# Editing a two-helix minibinder against a Sinobaca protein-tyrosine-phosphatase

The target is a protein-tyrosine-phosphatase from Sinobaca, or possibly one domain of it. Enzymes of this class remove phosphate from phosphorylated tyrosines.

Target sequence: MKTHVLFVCLGNICRSPIAEAVFRSCAAAENLENAVKIESCGLGDWHIGRPPHEKTLEVLNEHQINTSELKASLFDKTKVSKDTYIIVMDDENEQTVRSLISPDSVKAVHKLLDFHPEIQTGTDVPDPYFSGDFSGVYDMIEQSCKPLLNWVRKREGL

Starting design, 63 residues: GREEARQFQIRLARKRIRSLKRGLVSERAALRARGGRSAKIKTIISLLEEFLGFAEARLAQLQ

Co-folded model of the target and the binder:
Amino acid sequence: MKTHVLFVCLGNICRSPIAEAVFRSCAAAENLENAVKIESCGLGDWHIGRPPHEKTLEVLNEHQINTSELKASLFDKTKVSKDTYIIVMDDENEQTVRSLISPDSVKAVHKLLDFHPEIQTGTDVPDPYFSGDFSGVYDMIEQSCKPLLNWVRKREGL
Amino acid sequence: GREEARQFQIRLARKRIRSLKRGLVSERAALRARGGRSAKIKTIISLLEEFLGFAEARLAQLQ
């Protein structure tokens, strides 16, 4: 598979699983699910192998998004390539990813909300543990996924 | 190698623990200001405590 989209947050149980699942749903709706490899992972290793947080699963199920394949995994710099778009949730994720890889080892590194149609560039996806607002985090992510998919499609000729 | 990866995870866990503890101090103060009466703040405190437990347990394993 040529084109790779990898969503990254700290723990891979609250934010990046939403992005993975919703983006996969967007890609499937356009018959692109097999043309794009879609994954998520975490920078910290303390949740590896676990499903998304219960409140994350609740919000995804409320929107009828498939969650059955979601499982926390660790960021592995040996599994990214010049075909990989790394999409991070916040500034700290971006700084950490850039410290782990060579600048030219991937296609791009961007924050997810840079693709949101109404939110200012440079804004973070907030960690819902601090706000308790999983629905608001879902909405921000969901509204960014279609613009992100359109941008990737244009760049890759899909 | 393995030692570099371990030290990286220690730094991440410590940073996460500090952030969660700061959040707990803030939310506990906010709850007290409301006389202990906020289901929303209690939920946030519970989430922060849960994730602090995960990070602290992992840090103990790494050390």

The site spans loops and helices. One stretch of the target supplies Leu43, Asp45, Trp46, His47 and His53, and another supplies Asp127, Tyr129 and Phe130. Target Glu92, Thr96 and Leu100 add a helical patch.

All structures and binding outcomes described here come from computation, and none has been measured. Each round edits the best design so far, called the reference, and is compared with it. Edits always refer to binder residues.

## Round 1: Lys40Tyr

Lys40Tyr, in helix 2, is predicted to destabilize the complex greatly. The lysine only grazes target Ser131, and the tyrosine variant cannot be placed reliably on the target. A rigid ring may fit less easily here than a flexible, charged chain, but so slight a starting contact does not explain so large a loss.

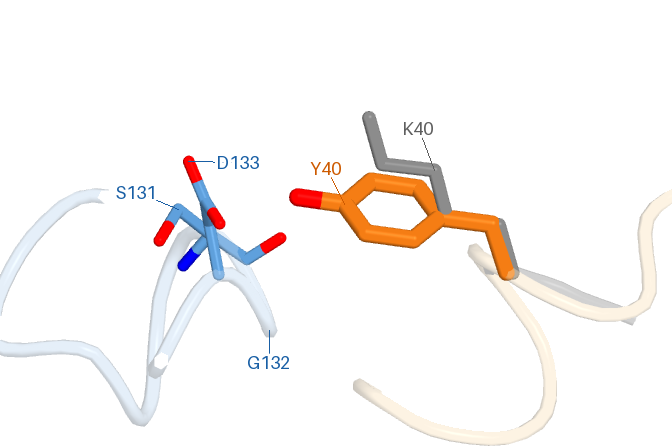
Lys40Tyr overlaid on the reference pose, with the old side chain in gray, the new one in orange, and target Ser131, Gly132 and Asp133 in blue. The close-ups each come from a single predicted structure, whose polar contacts are dashed; the text goes by what most predictions agree on, which may be fewer bonds.

## Round 2: Leu48Ser

Leu48Ser, in helix 2, is about level with the reference by the score and is not kept. Leucine rests against target Tyr129 and Phe130, whereas the small serine just brushes Tyr129. Binder Leu20 also loses target Phe130, and binder Phe51 loses target Ile13 and His47. The contacts do not show why shedding this packing costs so little.

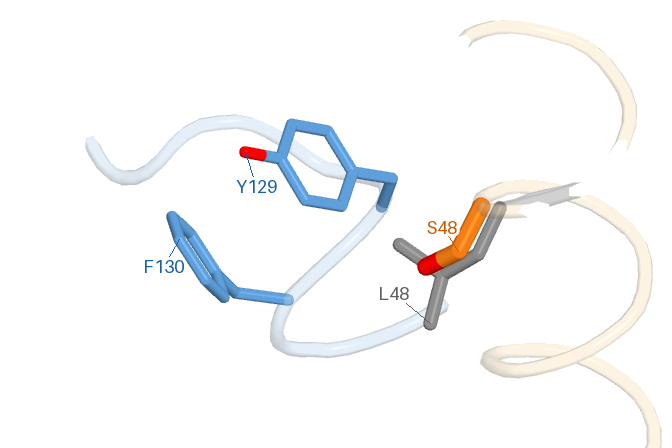
Leu48Ser beside target Tyr129 and Phe130.

## Round 3: Leu12His

Leu12His, in helix 1, is computed to be strongly unfavorable. Leucine sits in a hydrophobic patch formed by target Leu10, Leu43 and Trp46. With histidine, the prediction settles on no dependable binding arrangement. A likely reason is that the polar ring gives up water without finding suitable hydrogen-bond partners among these side chains.

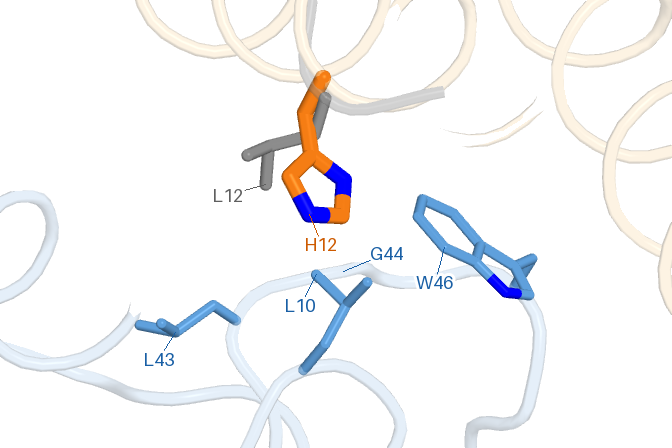
Leu12His overlaid on the reference pose, with target Leu10, Leu43, Gly44 and Trp46.

## Round 4: Glu27Tyr and Ile44Phe

Together, Glu27Tyr in helix 1 and Ile44Phe in helix 2 are far inferior by the score. Binder Glu27 hardly reaches target Phe130, while tyrosine lies against it and hydrogen-bonds to its backbone. At binder position 44, phenylalanine trades isoleucine's contacts with target Phe130 and Ser131 for Gly132. The bulkier rings may suit this edge poorly despite the new bond, but neither edit can be blamed individually. The starting design remains the reference.

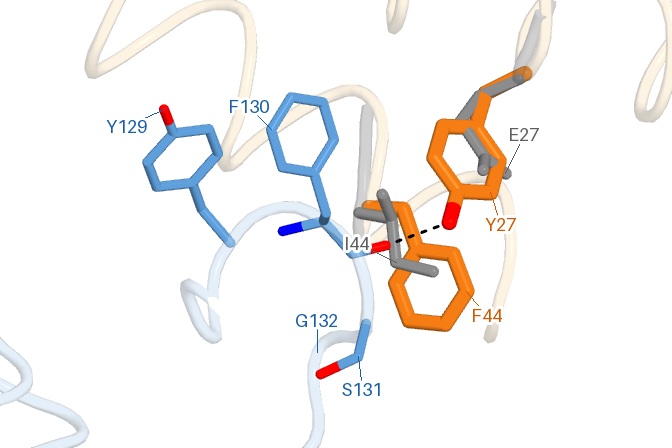
Ile44Phe and Glu27Tyr with target Tyr129, Phe130, Ser131 and Gly132.

## Round 5: Gly23Ala and Ala55Val

The combination of Gly23Ala in helix 1 and Ala55Val in helix 2 is predicted to stabilize the complex. Alanine's methyl group turns a marginal approach to target Phe130 into packing. Valine reaches target Trp46, where the former alanine has no lasting contact with the target.

Other contacts shift too. Binder Arg16 leaves target Asp127 and Tyr129 for a salt bridge with Glu92, and binder Glu50 gains a hydrogen bond to target Tyr129. Target Trp46 gains binder Phe51 as a partner and loses binder Ala13.

The small nonpolar additions plausibly fill gaps beside the target's rings, and alanine generally supports a helix better than glycine. Their separate contributions are unknown, and both enter the new reference.

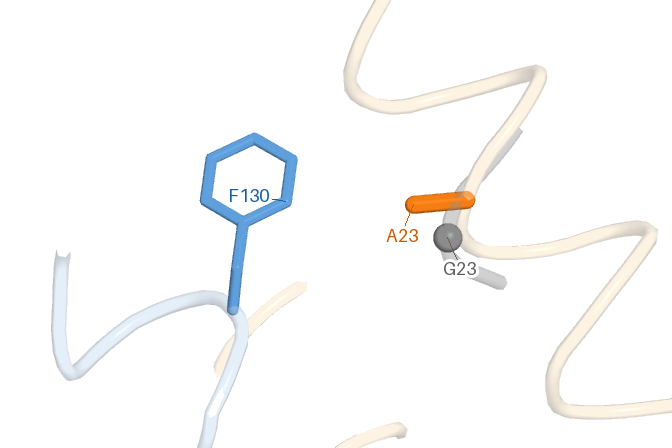
Gly23Ala next to target Phe130.

## Round 6: Lys15Arg

Lys15Arg, in helix 1, is computed to be roughly neutral, so lysine stays. Either side chain forms a salt bridge with target Glu92, which suggests that the shape of the positive group matters little here.

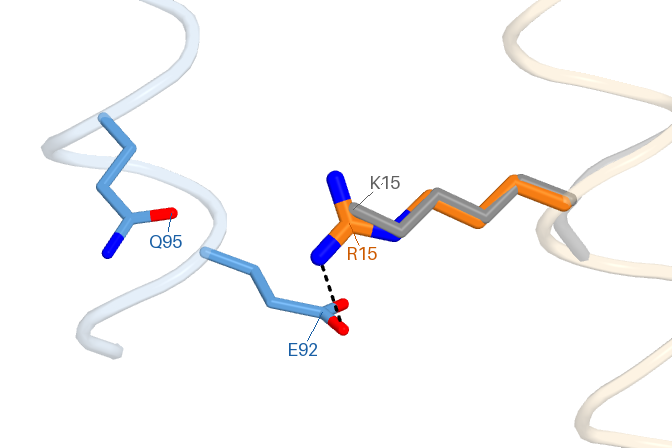
Lys15Arg with target Glu92 and Gln95.

## Round 7: Phe51Glu

Phe51Glu, in helix 2, is superior to the reference by the score. Phenylalanine lies among target Trp46, Tyr129 and Phe130. Glutamate still leans on Tyr129, and it hydrogen-bonds to target Trp46 and His47. Meanwhile, binder Ala13 regains target Trp46, binder Ser19 meets target Phe130, and binder Arg16 returns from target Glu92 to Asp127.

Tryptophan and histidine carry ring NH groups that a carboxylate can pair with far better than a phenyl ring can. Satisfying such groups probably contributes to the gain, even in surroundings that look mainly aromatic. Glu51 joins Ala23 and Val55 in the reference.

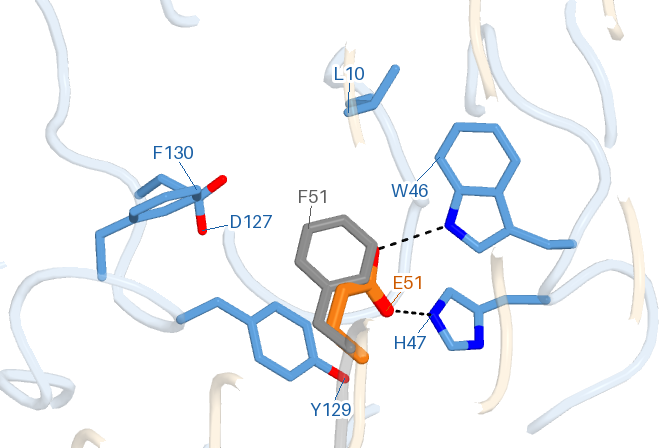
Phe51Glu among target Leu10, Trp46, His47, Asp127, Tyr129 and Phe130.

## Round 8: Leu12Ile and Glu51Asp

Leu12Ile in helix 1 and Glu51Asp in helix 2 leave predicted stability about the same and are not adopted. Isoleucine preserves the packing with target Leu43 and Trp46, consistent with a need for nonpolar bulk there. The shorter aspartate keeps the bond to target His47 and the contact with Tyr129, but lacks the bond to Trp46. Binder Arg16 picks up target Phe130, while binder Ala13 loses target Trp46.

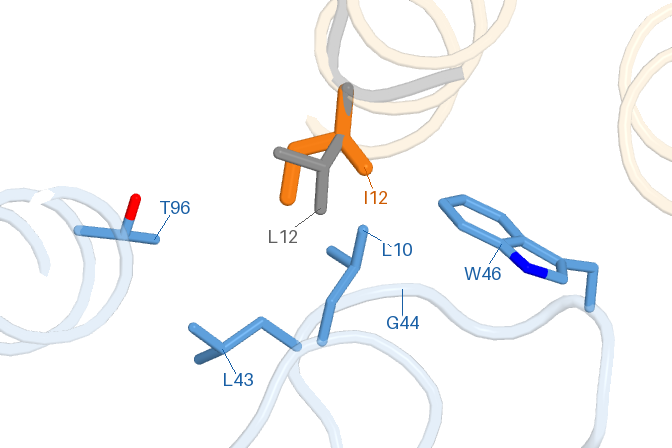
Leu12Ile with target Leu10, Leu43, Gly44, Trp46 and Thr96.

## Round 9: Ser19Arg and Thr43Arg

With Ser19Arg in helix 1 and Thr43Arg in helix 2, the design is on a par with the reference by the score, and neither edit is retained. Like serine, binder Arg19 contacts target Phe130, and it adds a salt bridge to Glu92. Binder Thr43 skims target Lys55, while its replacement finds no steady partner. The cost of dehydrating and ordering an arginine may offset the new bridge.

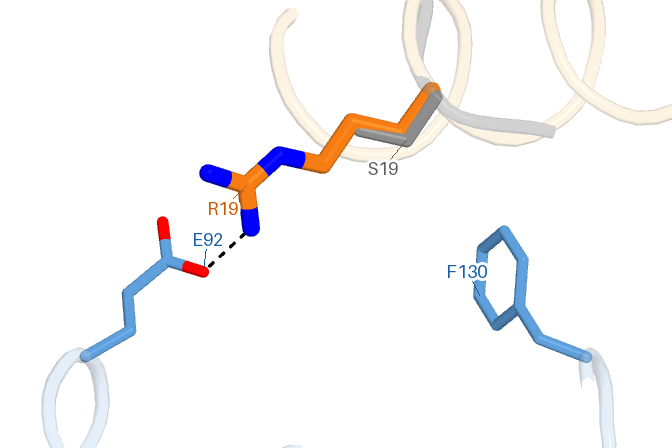
Ser19Arg with target Glu92 and Phe130.

## Round 10: Phe8Met

Phe8Met, in helix 1, is predicted neither to stabilize nor to destabilize the complex appreciably. Methionine covers target Thr96 and Leu100 as phenylalanine does, so this patch appears to accept a nonpolar side chain without a ring. The reference keeps Phe8.

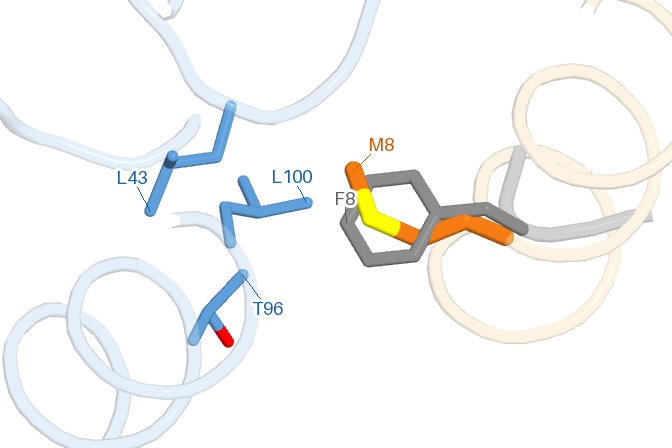
Phe8Met beside target Leu43, Thr96 and Leu100.

## Round 11: Leu47Ile and Glu51Thr

Leu47Ile and Glu51Thr, both in helix 2, are computed to be highly unfavorable as a pair. Isoleucine retains leucine's contacts with target Lys55, Tyr129 and Phe134 and adds His53. Threonine stays against target Tyr129 and hydrogen-bonds to it, but the bonds to Trp46 and His47 disappear. Target Phe130 exchanges binder Ser19 for binder Arg16, and binder Leu48 gains target Tyr129.

Losing the bond to target His47 may matter. Both new residues also branch at the beta carbon, which tends to suit helices less well. Neither edit is tested alone, so the cause remains open, and both are discarded.

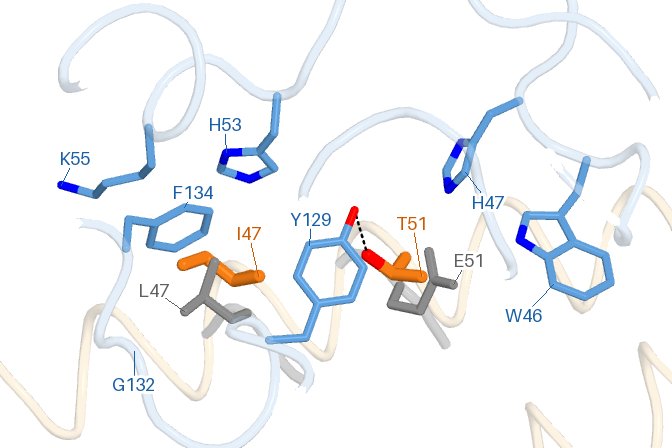
Leu47Ile and Glu51Thr with target Trp46, His47, His53, Lys55, Tyr129 and Phe134.

## Round 12: Ser19Arg and Glu50Gln

Pairing Ser19Arg in helix 1 with Glu50Gln in helix 2 makes little computed difference, and the reference stands. Arginine again keeps target Phe130 and bridges to Glu92 without an evident net benefit. Glutamine reproduces glutamate's hydrogen bonds to target His53 and Tyr129, suggesting that these do not require a negative charge.

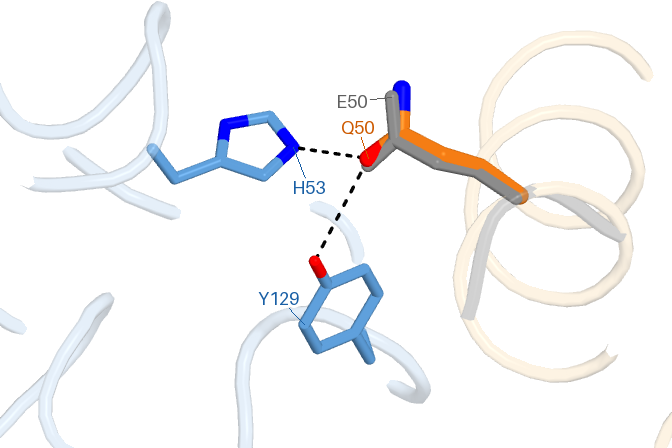
Glu50Gln with target His53 and Tyr129.

## Round 13: Phe8Met and Arg58Thr

Phe8Met in helix 1 and Arg58Thr in helix 2 roughly match the reference by the score and are not carried forward. This time methionine keeps target Leu100 but loses Thr96. Threonine holds on to target Trp46 while giving up arginine's packing and salt bridge with Asp45. Since Phe8Met alone is neutral, that bridge seems to contribute little.

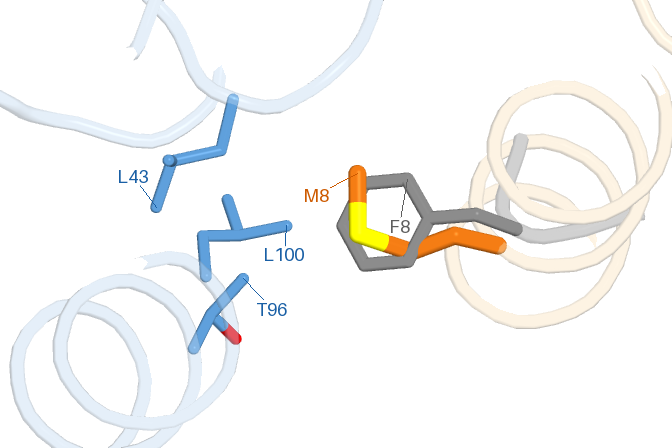
Phe8Met in the paired variant, with target Leu43, Thr96 and Leu100.

## Round 14: Gln9Ile

Predicted stability is essentially unchanged by Gln9Ile in helix 1, so glutamine remains. Glutamine hydrogen-bonds to the backbone of target Leu43 and Asp45 and lies along Gly44 and Asp45. Isoleucine keeps only the packing with Asp45. The lost bonds may be worth little more than those the same groups can make with water.

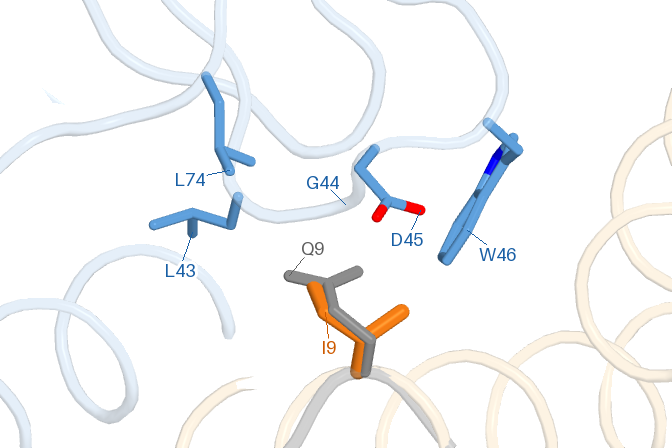
Gln9Ile with target Leu43, Gly44, Asp45, Trp46 and Leu74.

## Round 15: Glu51Asp

On its own, Glu51Asp in helix 2 is computed to be about neutral and is not kept. Aspartate again maintains the bond to target His47 and the packing with Tyr129, and binder Arg16 gains target Phe130. Glutamate's hydrogen bond to target Trp46 therefore looks dispensable in this setting.

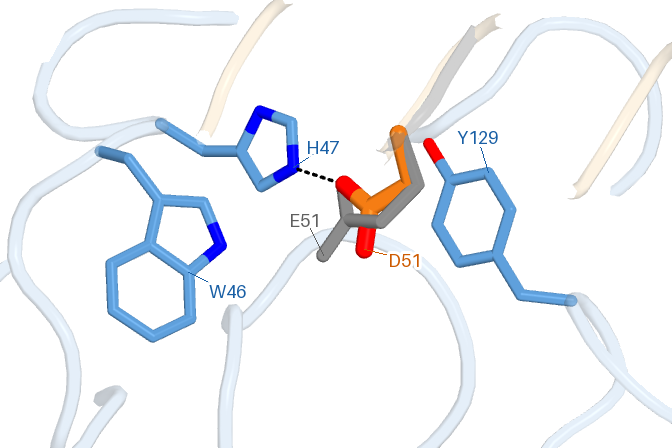
Glu51Asp with target Trp46, His47 and Tyr129.

## Round 16: Glu51Gln and Arg58Lys

Glu51Gln and Arg58Lys, both in helix 2, are together neither clearly superior nor inferior by the score, and the reference is retained. Glutamine preserves the bonds to target Trp46 and His47 and adds a bond to Tyr129, against which it still rests. Lysine keeps arginine's contacts with target Asp45 and Trp46, including the salt bridge, and binder Arg16 again gains target Phe130. Tolerance of an amide suggests that binder position 51 depends more on hydrogen bonding than on charge.

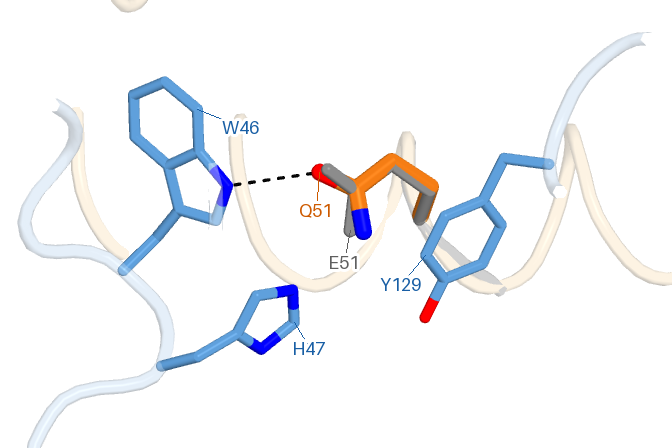
Glu51Gln with target Trp46, His47 and Tyr129.

## The final design: Gly23Ala, Phe51Glu and Ala55Val

The best design overall carries Gly23Ala, Phe51Glu and Ala55Val. It is far superior to the starting design by the score, and its interface is predicted with confidence.

Final sequence: GREEARQFQIRLARKRIRSLKRALVSERAALRARGGRSAKIKTIISLLEEELGFVEARLAQLQ

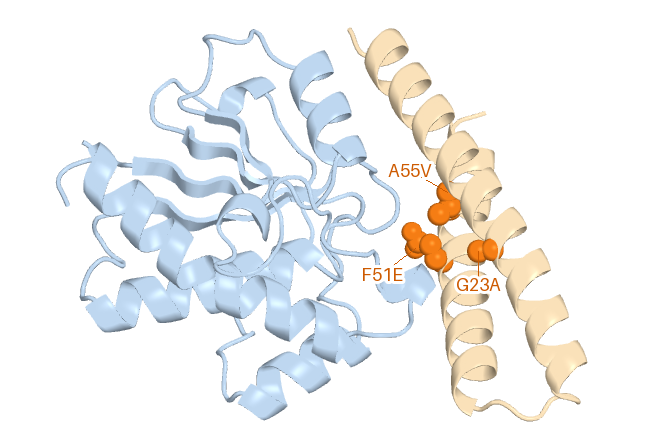
The whole final complex, with the target in pale blue, the binder in pale orange, and the side chains changed by Gly23Ala, Phe51Glu and Ala55Val as orange spheres.

## What this target wants from a binder

The predictions favor nonpolar packing around target Trp46 and Phe130. Binder position 12 suits an aliphatic residue, leucine or isoleucine, against target Leu43 and Trp46. Alanine at binder position 23 and valine at 55 are favored as a pair. Binder Leu47 covers target Lys55, Tyr129 and Phe134, and either phenylalanine or methionine serves at binder position 8.

Amid this packing, the predictions favor a polar side chain at binder position 51 that can hydrogen-bond to target His47. Glutamate, aspartate and, in a paired edit, glutamine fare similarly. Next to it, glutamate or glutamine at binder position 50 engages target His53 and Tyr129. Binder Arg16 and Phe54 also sit in the modelled interface, but their preferences are untested.

Binder positions 9, 15, 19, 48 and 58 tolerate the substitutions tried, and an extra salt bridge to target Glu92 brings no predicted gain. The predictions argue against histidine at binder position 12, tyrosine at 40, the aromatic pair Glu27Tyr and Ile44Phe, and the beta-branched pair Leu47Ile and Glu51Thr.